Replacements in a nanobody modelled against a Flavobacterium 2'-5' RNA ligase

Target, a 2'-5' RNA ligase from Flavobacterium: MKQIPMYSLVIFPYLEQQNLVKLFKKSLKTEIGWFGSFNSEAHITIINLESELALGLYLNRIKDFCKTITPHKVMFNSFNSFGNHTFYISPDDESQLYLNKIIITLHKFIGFEVKNANAHITIARGLDEERMKKAKQQFSSTIINFEFICNCICVRRFNEQTKQYSDIIEKINFK

Starting nanobody, numbered sequentially along the chain: EVQLVESGGGVVQPGGSLRLSCVASRIISLSDAVAWYRQTPGNQRDWLATIFIFGITSYADSVKGRFTVSRDNAKNTVYLQMNSLRPEDTALYYCRDLERDYWGQGTLVTVSS

Here is the predicted structure of the unmutated complex.
Amino acid sequence: MKQIPMYSLVIFPYLEQQNLVKLFKKSLKTEIGWFGSFNSEAHITIINLESELALGLYLNRIKDFCKTITPHKVMFNSFNSFGNHTFYISPDDESQLYLNKIIITLHKFIGFEVKNANAHITIARGLDEERMKKAKQQFSSTIINFEFICNCICVRRFNEQTKQYSDIIEKINFK
Amino acid sequence: EVQLVESGGGVVQPGGSLRLSCVASRIISLSDAVAWYRQTPGNQRDWLATIFIFGITSYADSVKGRFTVSRDNAKNTVYLQMNSLRPEDTALYYCRDLERDYWGQGTLVTVSS
Repeated sequence: MKQIPMYSLVIFPYLEQQNLVKLFKKSLKTEIGWFGSFNSEAHITIINLESELALGLYLNRIKDFCKTITPHKVMFNSFNSFGNHTFYISPDDESQLYLNKIIITLHKFIGFEVKNANAHITIARGLDEERMKKAKQQFSSTIINFEFICNCICVRRFNEQTKQYSDIIEKINFK
Repeated sequence: EVQLVESGGGVVQPGGSLRLSCVASRIISLSDAVAWYRQTPGNQRDWLATIFIFGITSYADSVKGRFTVSRDNAKNTVYLQMNSLRPEDTALYYCRDLERDYWGQGTLVTVSS
């Protein structure tokens, strides 16, 4: 079973969009019960770091990389799934290319290879075929347009008491 | 302390229409997510539709295209417009504040000739 990374570095949509995803999760829970990521704030994961050692090794290089990123307006506008286990919100094509490039090039910059990236905002994890079908049906007519300026990455630490990445330790601005 | 009040139920013939209303009856506004449910005797409450902020909505397949949920923030009211009603739509209809998890007491809709 995979160990929980100590740090998760993410991009946040605007607060009102985070709050709306929280409401989507509440609406979904009434129909399929509790699911993974129910209590987490909406975010786009860029990179996870496993330990304090990993943070110490890579954080300054990640900051240097972020100084090269030009801020960009991004749009998330559709629902999608990864297999039968993860239901999420997808960016439009232009935003997908921008965000995926950040993920891939950041990993390469610090010495890792990521062949494929799929930047997304998770709604529900740990679903099965039946619950995924219900999630897709619930939102099949729902139109969303989450637009925000993507200009920073936030460093989050996993908090054992909350069981969430609730400790924001740093905000890394782009160019 | 906070009560949700549904209204607008009644008796209607098949093919008819009704508009249900849901309002917070005390000191606070309806939340940013309000859902409609219905219940027949001996069954669990079935979700029908949710309205979120910014006019964002979701619908159960059973009512998609026939029912429309809307909100009027000035009146602190959420509506359920029900068109093309069928006998199987006969039920007690509830609204629910999804943020606070409050329910109303229900309004009865009967569809029969």

All structures and binding outcomes described here are computational predictions, and none comes from an experiment.

1. The Ile53Leu/Ser58Arg/Leu98Tyr mutant is predicted to engage the target far less strongly than the starting design. Originally, the binder's Leu98, in CDR3, rests against Ser27 on a target helix. In CDR2, Ile53 only grazes the target's Leu20, and Ser58 lies at the edge of its Gln138, Ser141 and Thr142. The mutant cannot be placed reliably, so there are no new contacts to inspect. Arginine and tyrosine both add bulk and may crowd the interface, but the loss cannot be assigned to any one replacement.

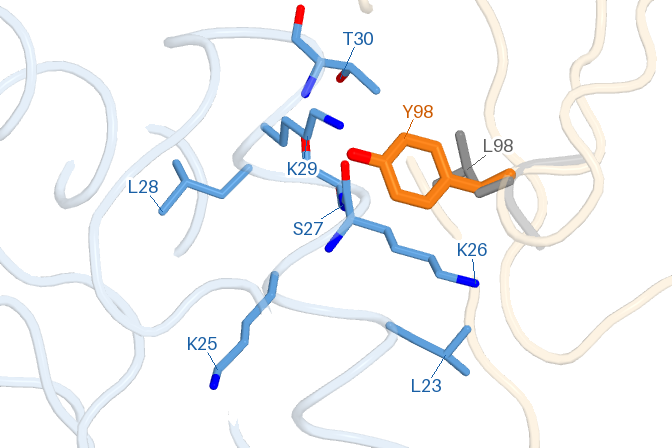
Leu98Tyr laid onto the earlier pose near target Lys26, Ser27 and Thr30, with the old side chain gray, the new one orange and target residues blue. Here and below, any dashes link polar atoms that lie close in one sampled model; only those that persist from model to model count as bonds in the text.

2. Leu98Met has a clear predicted consequence for complex formation: a loss. Methionine keeps the contact with the target's Ser27 and reaches Thr30, one helical turn further on, so touching more of the target is evidently not enough. A flexible, unbranched chain may cost more to hold in place than leucine does. The starting design remains the current lead.

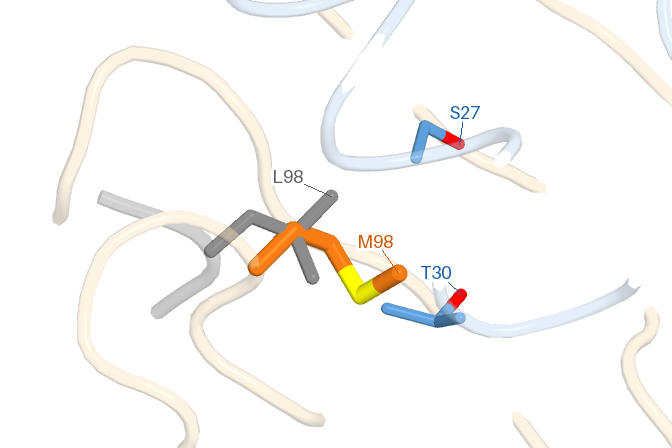
Leu98Met with Ser27 and Thr30 of the target.

3. For predicted binding, Ile56Leu/Tyr59Arg is severely detrimental. In the current lead, CDR2's Ile56 sits against the target's hydrophobic Phe24 and Ile144, while Tyr59 just brushes its Gln137, Gln138 and Ser141. The mutant has no dependable binding arrangement. Leucine preserves hydrophobicity but moves the branch point away from the backbone, and arginine trades an aromatic ring for a positive charge. Either could be responsible.

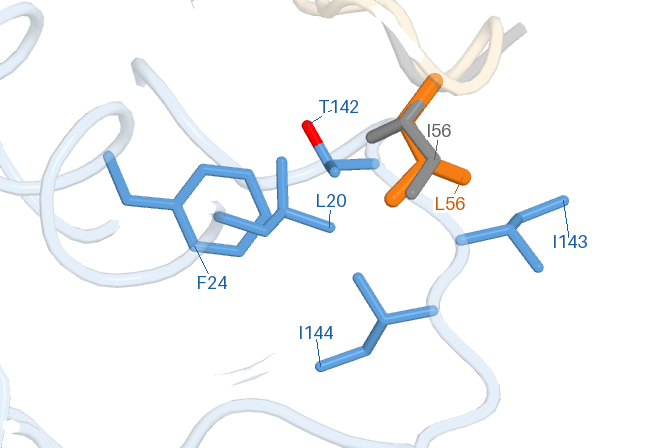
Ile56Leu superposed on the earlier pose, near target Phe24, Thr142 and Ile144.

4. For the binder carrying Ile53Val/Phe54Met/Leu98Phe, the modelled association is disfavored relative to the current lead. Valine at 53 is as marginal to the target's Leu20 as isoleucine was. Methionine at 54 gives up the contact that the CDR2 phenylalanine made with the target's Glu16, and Phe98 spans the target's Ser27 and Thr30. The binder's framework Tyr37 also moves its hydrogen bond from target Thr30 to Glu31. Losing the ring at 54 may matter, as may enlarging 98, but this mutant does not separate them.

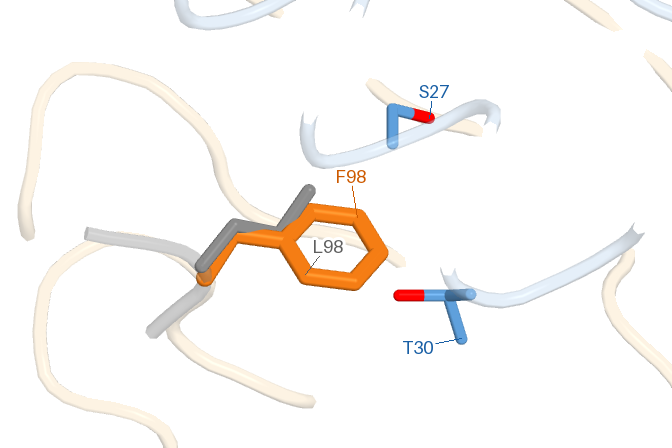
Leu98Phe beside the target's Ser27 and Thr30.

5. Judged against the current lead, the Ala33Val/Phe54Trp/Arg96Ile mutant's predicted hold is looser. Val33, in CDR1, keeps alanine's contact with the target's Leu23, and the larger ring of Trp54 covers target Leu20 as well as Glu16. The binder's Asp32 and Ile53 also settle against Leu23. On the other side of the ledger, Ile96 in CDR3 loses arginine's faint contact with target Thr30, and the binder's Tyr37 again exchanges Thr30 for Glu31 as its hydrogen-bond partner. These losses around Thr30 may outweigh the extra packing, though the contacts give no clear answer.

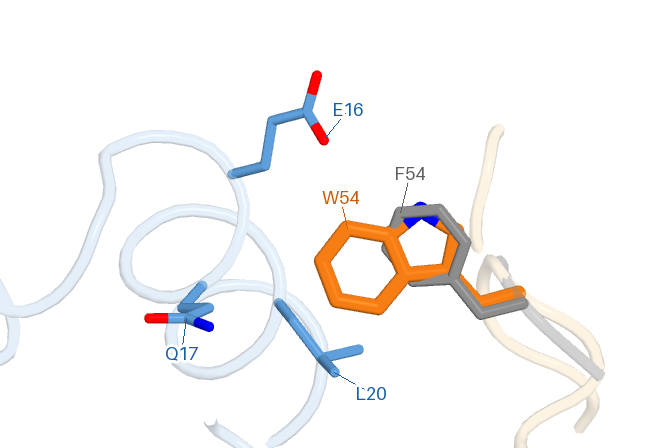
Phe54Trp with target Glu16, Gln17 and Leu20.

6. With Phe52Glu/Thr57His/Ser58Asp, the binder is computed to underperform the current lead by a wide margin. CDR2's Phe52 normally lies among the target's Leu20, Leu23, Phe24 and Ser27, and the backbone of Thr57 hydrogen-bonds to target Thr142. The mutant adopts a different pose. Its Glu52 bonds to the backbone of target Gly126, His57 skims target His85, and Asp58 hydrogen-bonds to the target's Asn84 and, through the backbone, to His85, which it also leans against. A carboxylate is a poor match for the largely hydrophobic patch that held phenylalanine, which plausibly contributes to the move.

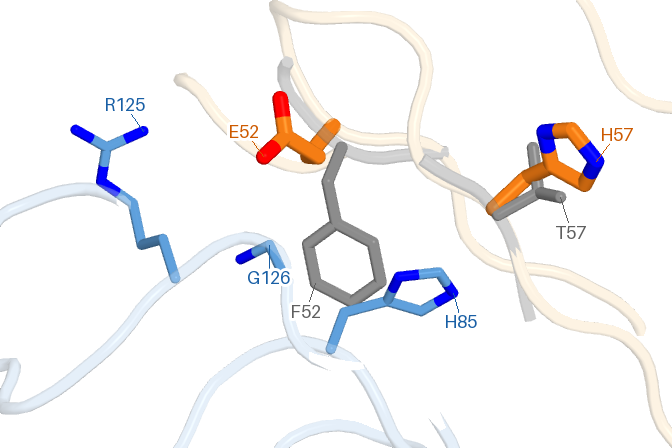
Phe52Glu and Thr57His near target His85, Arg125 and Gly126, with the old binder laid onto the new pose.

7. The Phe52Leu/Ile56Tyr/Ser58Thr mutant is expected to engage the target much more weakly than the current lead, and no credible pose emerges. The binder's Phe52 and Ile56 both bear on the target's Phe24, so this shared contact is altered from two sides. Leucine lacks the broad face of a ring, and tyrosine may be too large for the space beside target Ile144. The change at 58 is modest but cannot be ruled out.

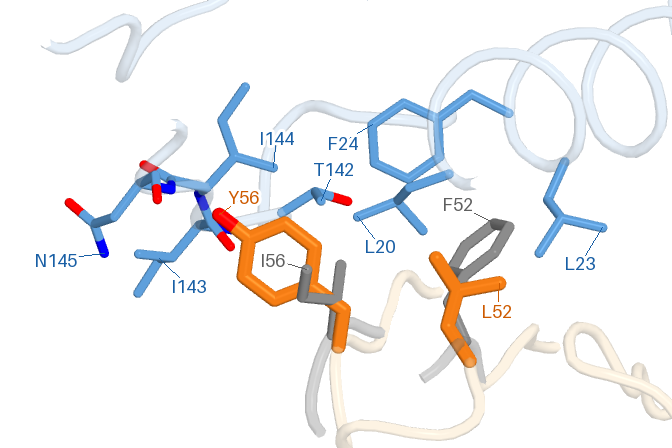
Phe52Leu and Ile56Tyr overlaid on the earlier pose, with target Leu20, Leu23, Phe24 and Ile144.

8. The computed consequence of Phe52Val/Ile56Arg for complex formation is a large loss. Again the mutant finds no well-defined position on the target. Valine would fill much less of the space between the target's Leu20, Leu23 and Phe24, and arginine would bring a charge up to its Phe24 and Ile144. Both are plausible liabilities on a nonpolar surface.

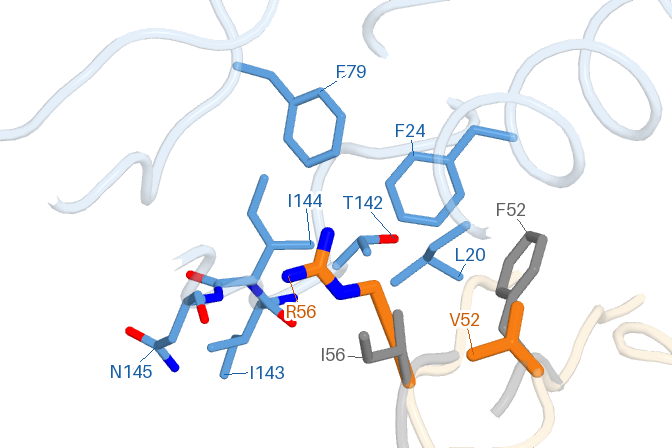
Phe52Val and Ile56Arg set onto the earlier pose, near target Leu20, Phe24 and Ile144.

9. For binding to the target, Asp32Leu/Phe52Ile is predicted to be highly detrimental. CDR1's Asp32 has only a glancing contact with the target's Leu23, and a leucine might seem a natural partner there, but the modelled complex is too uncertain to read. Isoleucine keeps position 52 hydrophobic while removing its ring. The recurring pattern suggests that hydrophobicity alone is insufficient at 52, although each replacement there has come with other changes.

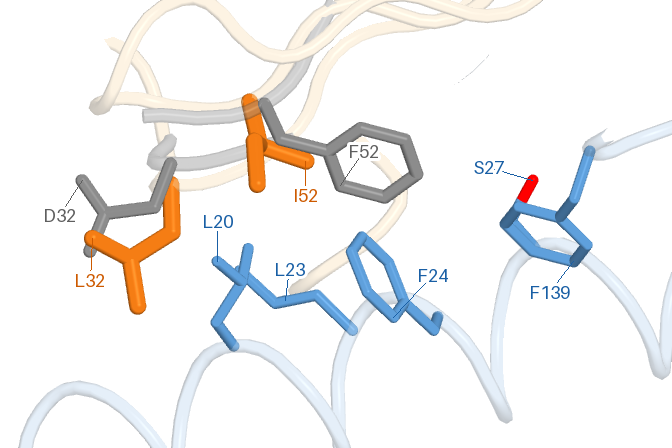
Phe52Ile and Asp32Leu placed on the earlier pose, with target Leu20, Leu23, Phe24 and Phe139.

10. For the binder carrying Ile56Val, the predicted association is favored over the current lead. Valine, shorter by one carbon, keeps the contact with the target's Phe24 and gives up Ile144. Elsewhere, the binder's Asp32 and Ile53 close onto target Leu23, and its Tyr37 adds a hydrogen bond to target Glu31 while retaining the one to Thr30. Trimming the side chain while preserving its beta branch may let the binder seat better along the helix. This mutant becomes the current lead.

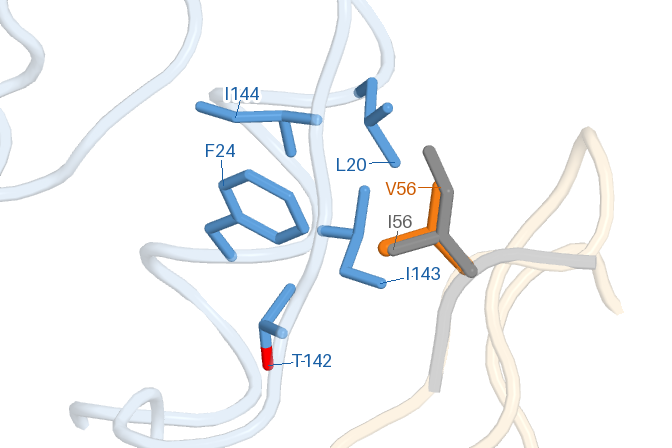
Ile56Val with the target's Leu20, Phe24 and Ile144.

11. Against the current lead, the Phe52Met/Ser58Asp/Tyr59Lys mutant's modelled hold is far looser, with no trustworthy pose. In the lead, the binder's Ser58 now sits against the target's Gln138, with Tyr59 on the fringe of the same region. The mutant puts charges at both positions and swaps the rigid ring at 52 for a flexible chain. Weaker packing on the target's hydrophobic patch is a likely contributor, but the charges could also be to blame.

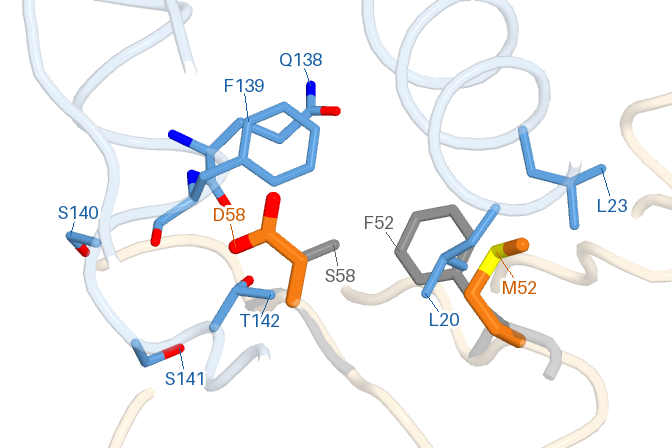
Phe52Met and Ser58Asp laid onto the earlier pose, near target Leu20, Leu23, Gln138 and Ser141.

12. With Phe54Leu/Leu98Arg, the binder is predicted to fall far short of the current lead. The original residues meet opposite ends of the target's helical contact surface, Phe54 at Glu16 and Leu98 at Ser27. The mutant cannot be positioned with any certainty. Arginine would bring a long, positively charged chain close to the target's Lys26, and leucine may cover Glu16 less well than a ring does, but neither effect is isolated.

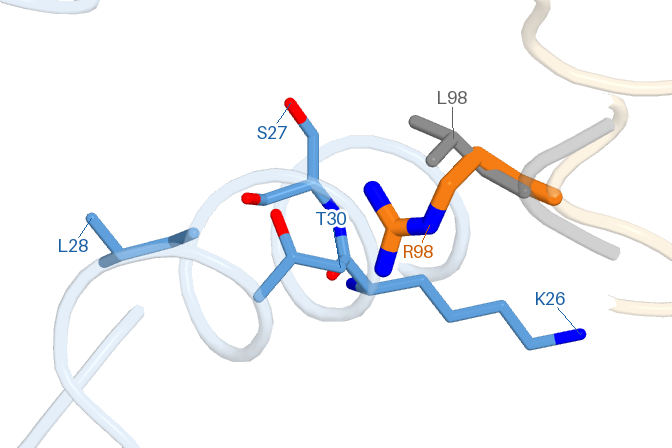
Leu98Arg superposed on the earlier pose, beside target Lys26, Ser27 and Thr30.

13. The Ser31Gly/Ile53Pro mutant is computed to engage the target more strongly than the current lead. Position 31, in CDR1, makes no consistent contact before or after. Pro53 touches the target's Leu20 and Leu23, as isoleucine did in the lead, and the binder's Asp32 actually loses its packing against Leu23. The contacts therefore do not explain the gain. Proline may stiffen CDR2 in a useful shape, or glycine may relieve strain in CDR1. Both replacements are carried forward.

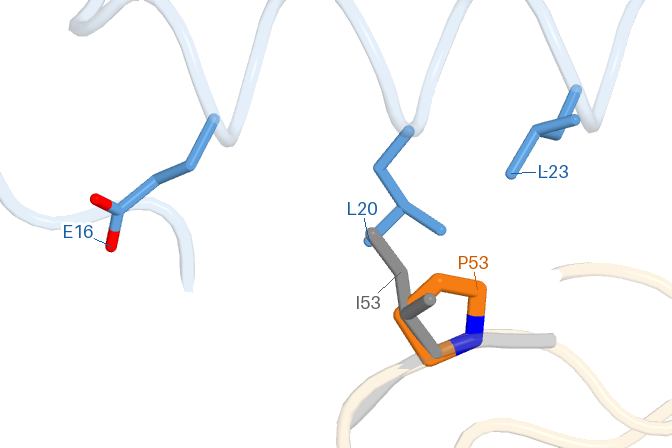
Ile53Pro with target Glu16, Leu20 and Leu23.

14. Gly55Asn/Leu98Val makes essentially no predicted difference to complex formation. Position 55, in CDR2, stays clear of the target as either residue. Val98 keeps the contact with target Ser27 and adds Lys26, whose aliphatic stem can suit a small hydrophobic group. The binder's Arg96 gains a hydrogen bond to target Thr30 while its Tyr37 loses one, so the changes may simply cancel. The current lead is unchanged.

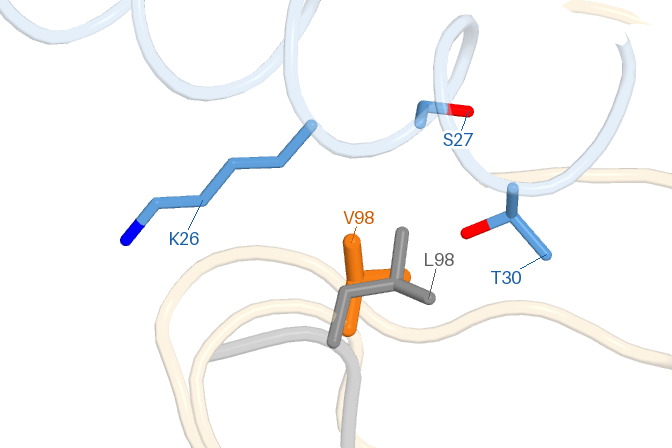
Leu98Val with the target's Lys26, Ser27 and Thr30.

15. For predicted binding, Val34Met/Gly55Asn/Leu98Val is beneficial. The only difference from the preceding mutant is Val34Met in CDR1, which thus accounts for the gain in this background, although neither valine nor methionine holds a contact with the target. Asn55 again makes none, and Val98 again meets target Lys26 and Ser27. Now the binder's Asp32 returns to target Leu23, its Glu99 lies along Lys26, and its Tyr37 presses against Glu31 without losing the bond to Thr30. Position 34 typically points into a nanobody's core, so methionine may work by adjusting the surrounding loops. All three replacements enter the current lead.

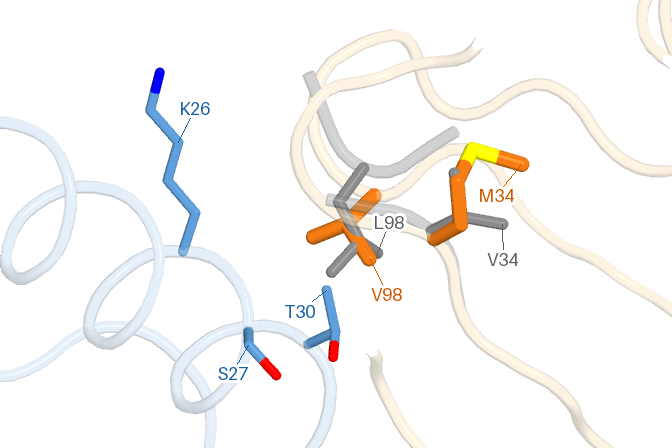
Leu98Val and Val34Met, shown with target Lys26, Ser27 and Thr30.

16. For the binder carrying Val98Ala, the modelled association is strongly disfavored relative to the current lead. Alanine no longer reaches the target's Lys26 or Ser27, and the damage spreads. The binder's Tyr37 loses both its hydrogen bond to target Thr30 and its packing against Glu31, and its Glu99 comes away from Lys26. Valine's two methyl groups appear to support this whole part of the interface, and valine stays.

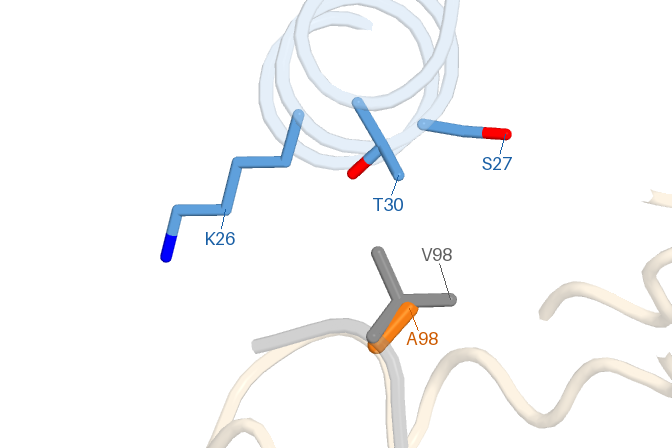
Val98Ala near the target's Lys26, Ser27 and Thr30.

17. Compared with the current lead, the Asp32Ser mutant's predicted hold is looser. Aspartate lies against the target's Leu23, whereas the shorter serine hardly reaches it, and the binder's Tyr37 also loses its packing against target Glu31. Since leucine offers no charge to pair with, aspartate probably contributes through its size or by shaping CDR1. It is retained.

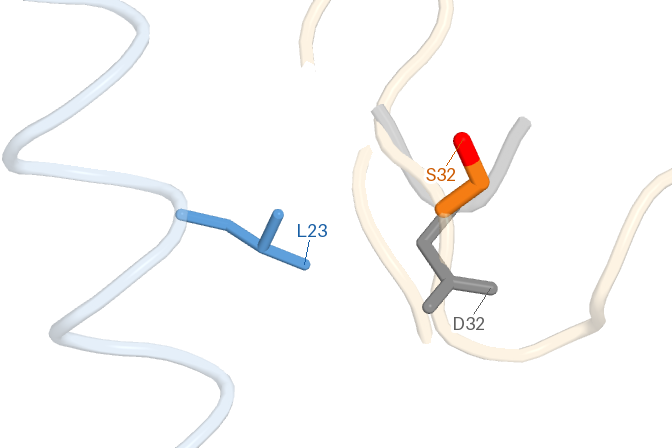
Asp32Ser beside target Leu23.

The best design overall is mutant 15, which carries Ser31Gly/Val34Met/Ile53Pro/Gly55Asn/Ile56Val/Leu98Val. It is predicted to bind far better than the starting nanobody, and its interface is modelled with confidence.

Final sequence: EVQLVESGGGVVQPGGSLRLSCVASRIISLGDAMAWYRQTPGNQRDWLATIFPFNVTSYADSVKGRFTVSRDNAKNTVYLQMNSLRPEDTALYYCRDVERDYWGQGTLVTVSS

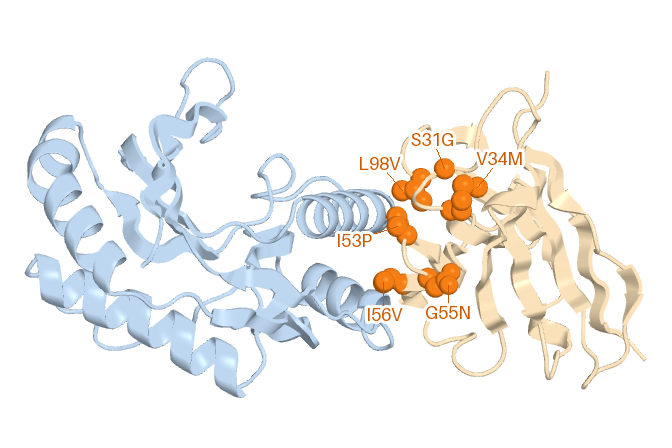
The whole final complex, with the target pale blue, the binder pale orange and the side chains that differ from the start shown as orange spheres.

The predictions favor a binder that covers the target's helical face from Glu16 to Glu31. At the center, they favor phenylalanine at binder position 52, set among the target's Leu20, Leu23, Phe24, Ser27 and Phe139. Every mutant lacking it fares far worse, though it was never replaced alone. Around it, the preferred binder residues are compact: valine at 56 against Phe24, proline at 53 and aspartate at 32 against Leu23, and a medium-sized, branched hydrophobe at 98, here valine against Lys26 and Ser27. Phe54 covers the target's Glu16.

The favored design also keeps its more polar contacts. The binder's Tyr37 hydrogen-bonds to target Thr30 and Glu31, its Arg96 rests on Thr30, and its Glu99 forms a salt bridge with Lys26. Framework Trp47 lies between the target's Glu31 and Gln138, while the binder's Thr57 backbone and Lys64 bond to Thr142 and Ser140 in the adjoining target loop. Methionine at binder position 34 appears to help indirectly.

The predictions argue most directly against alanine or methionine at binder position 98 and serine at 32. Less certainly, because these came in combination, they disfavor aromatic or charged residues at 56 and 98, and new charges at 58 and 59. Side chains that fit closely against this helix fare better in the models than ones that simply reach more of it.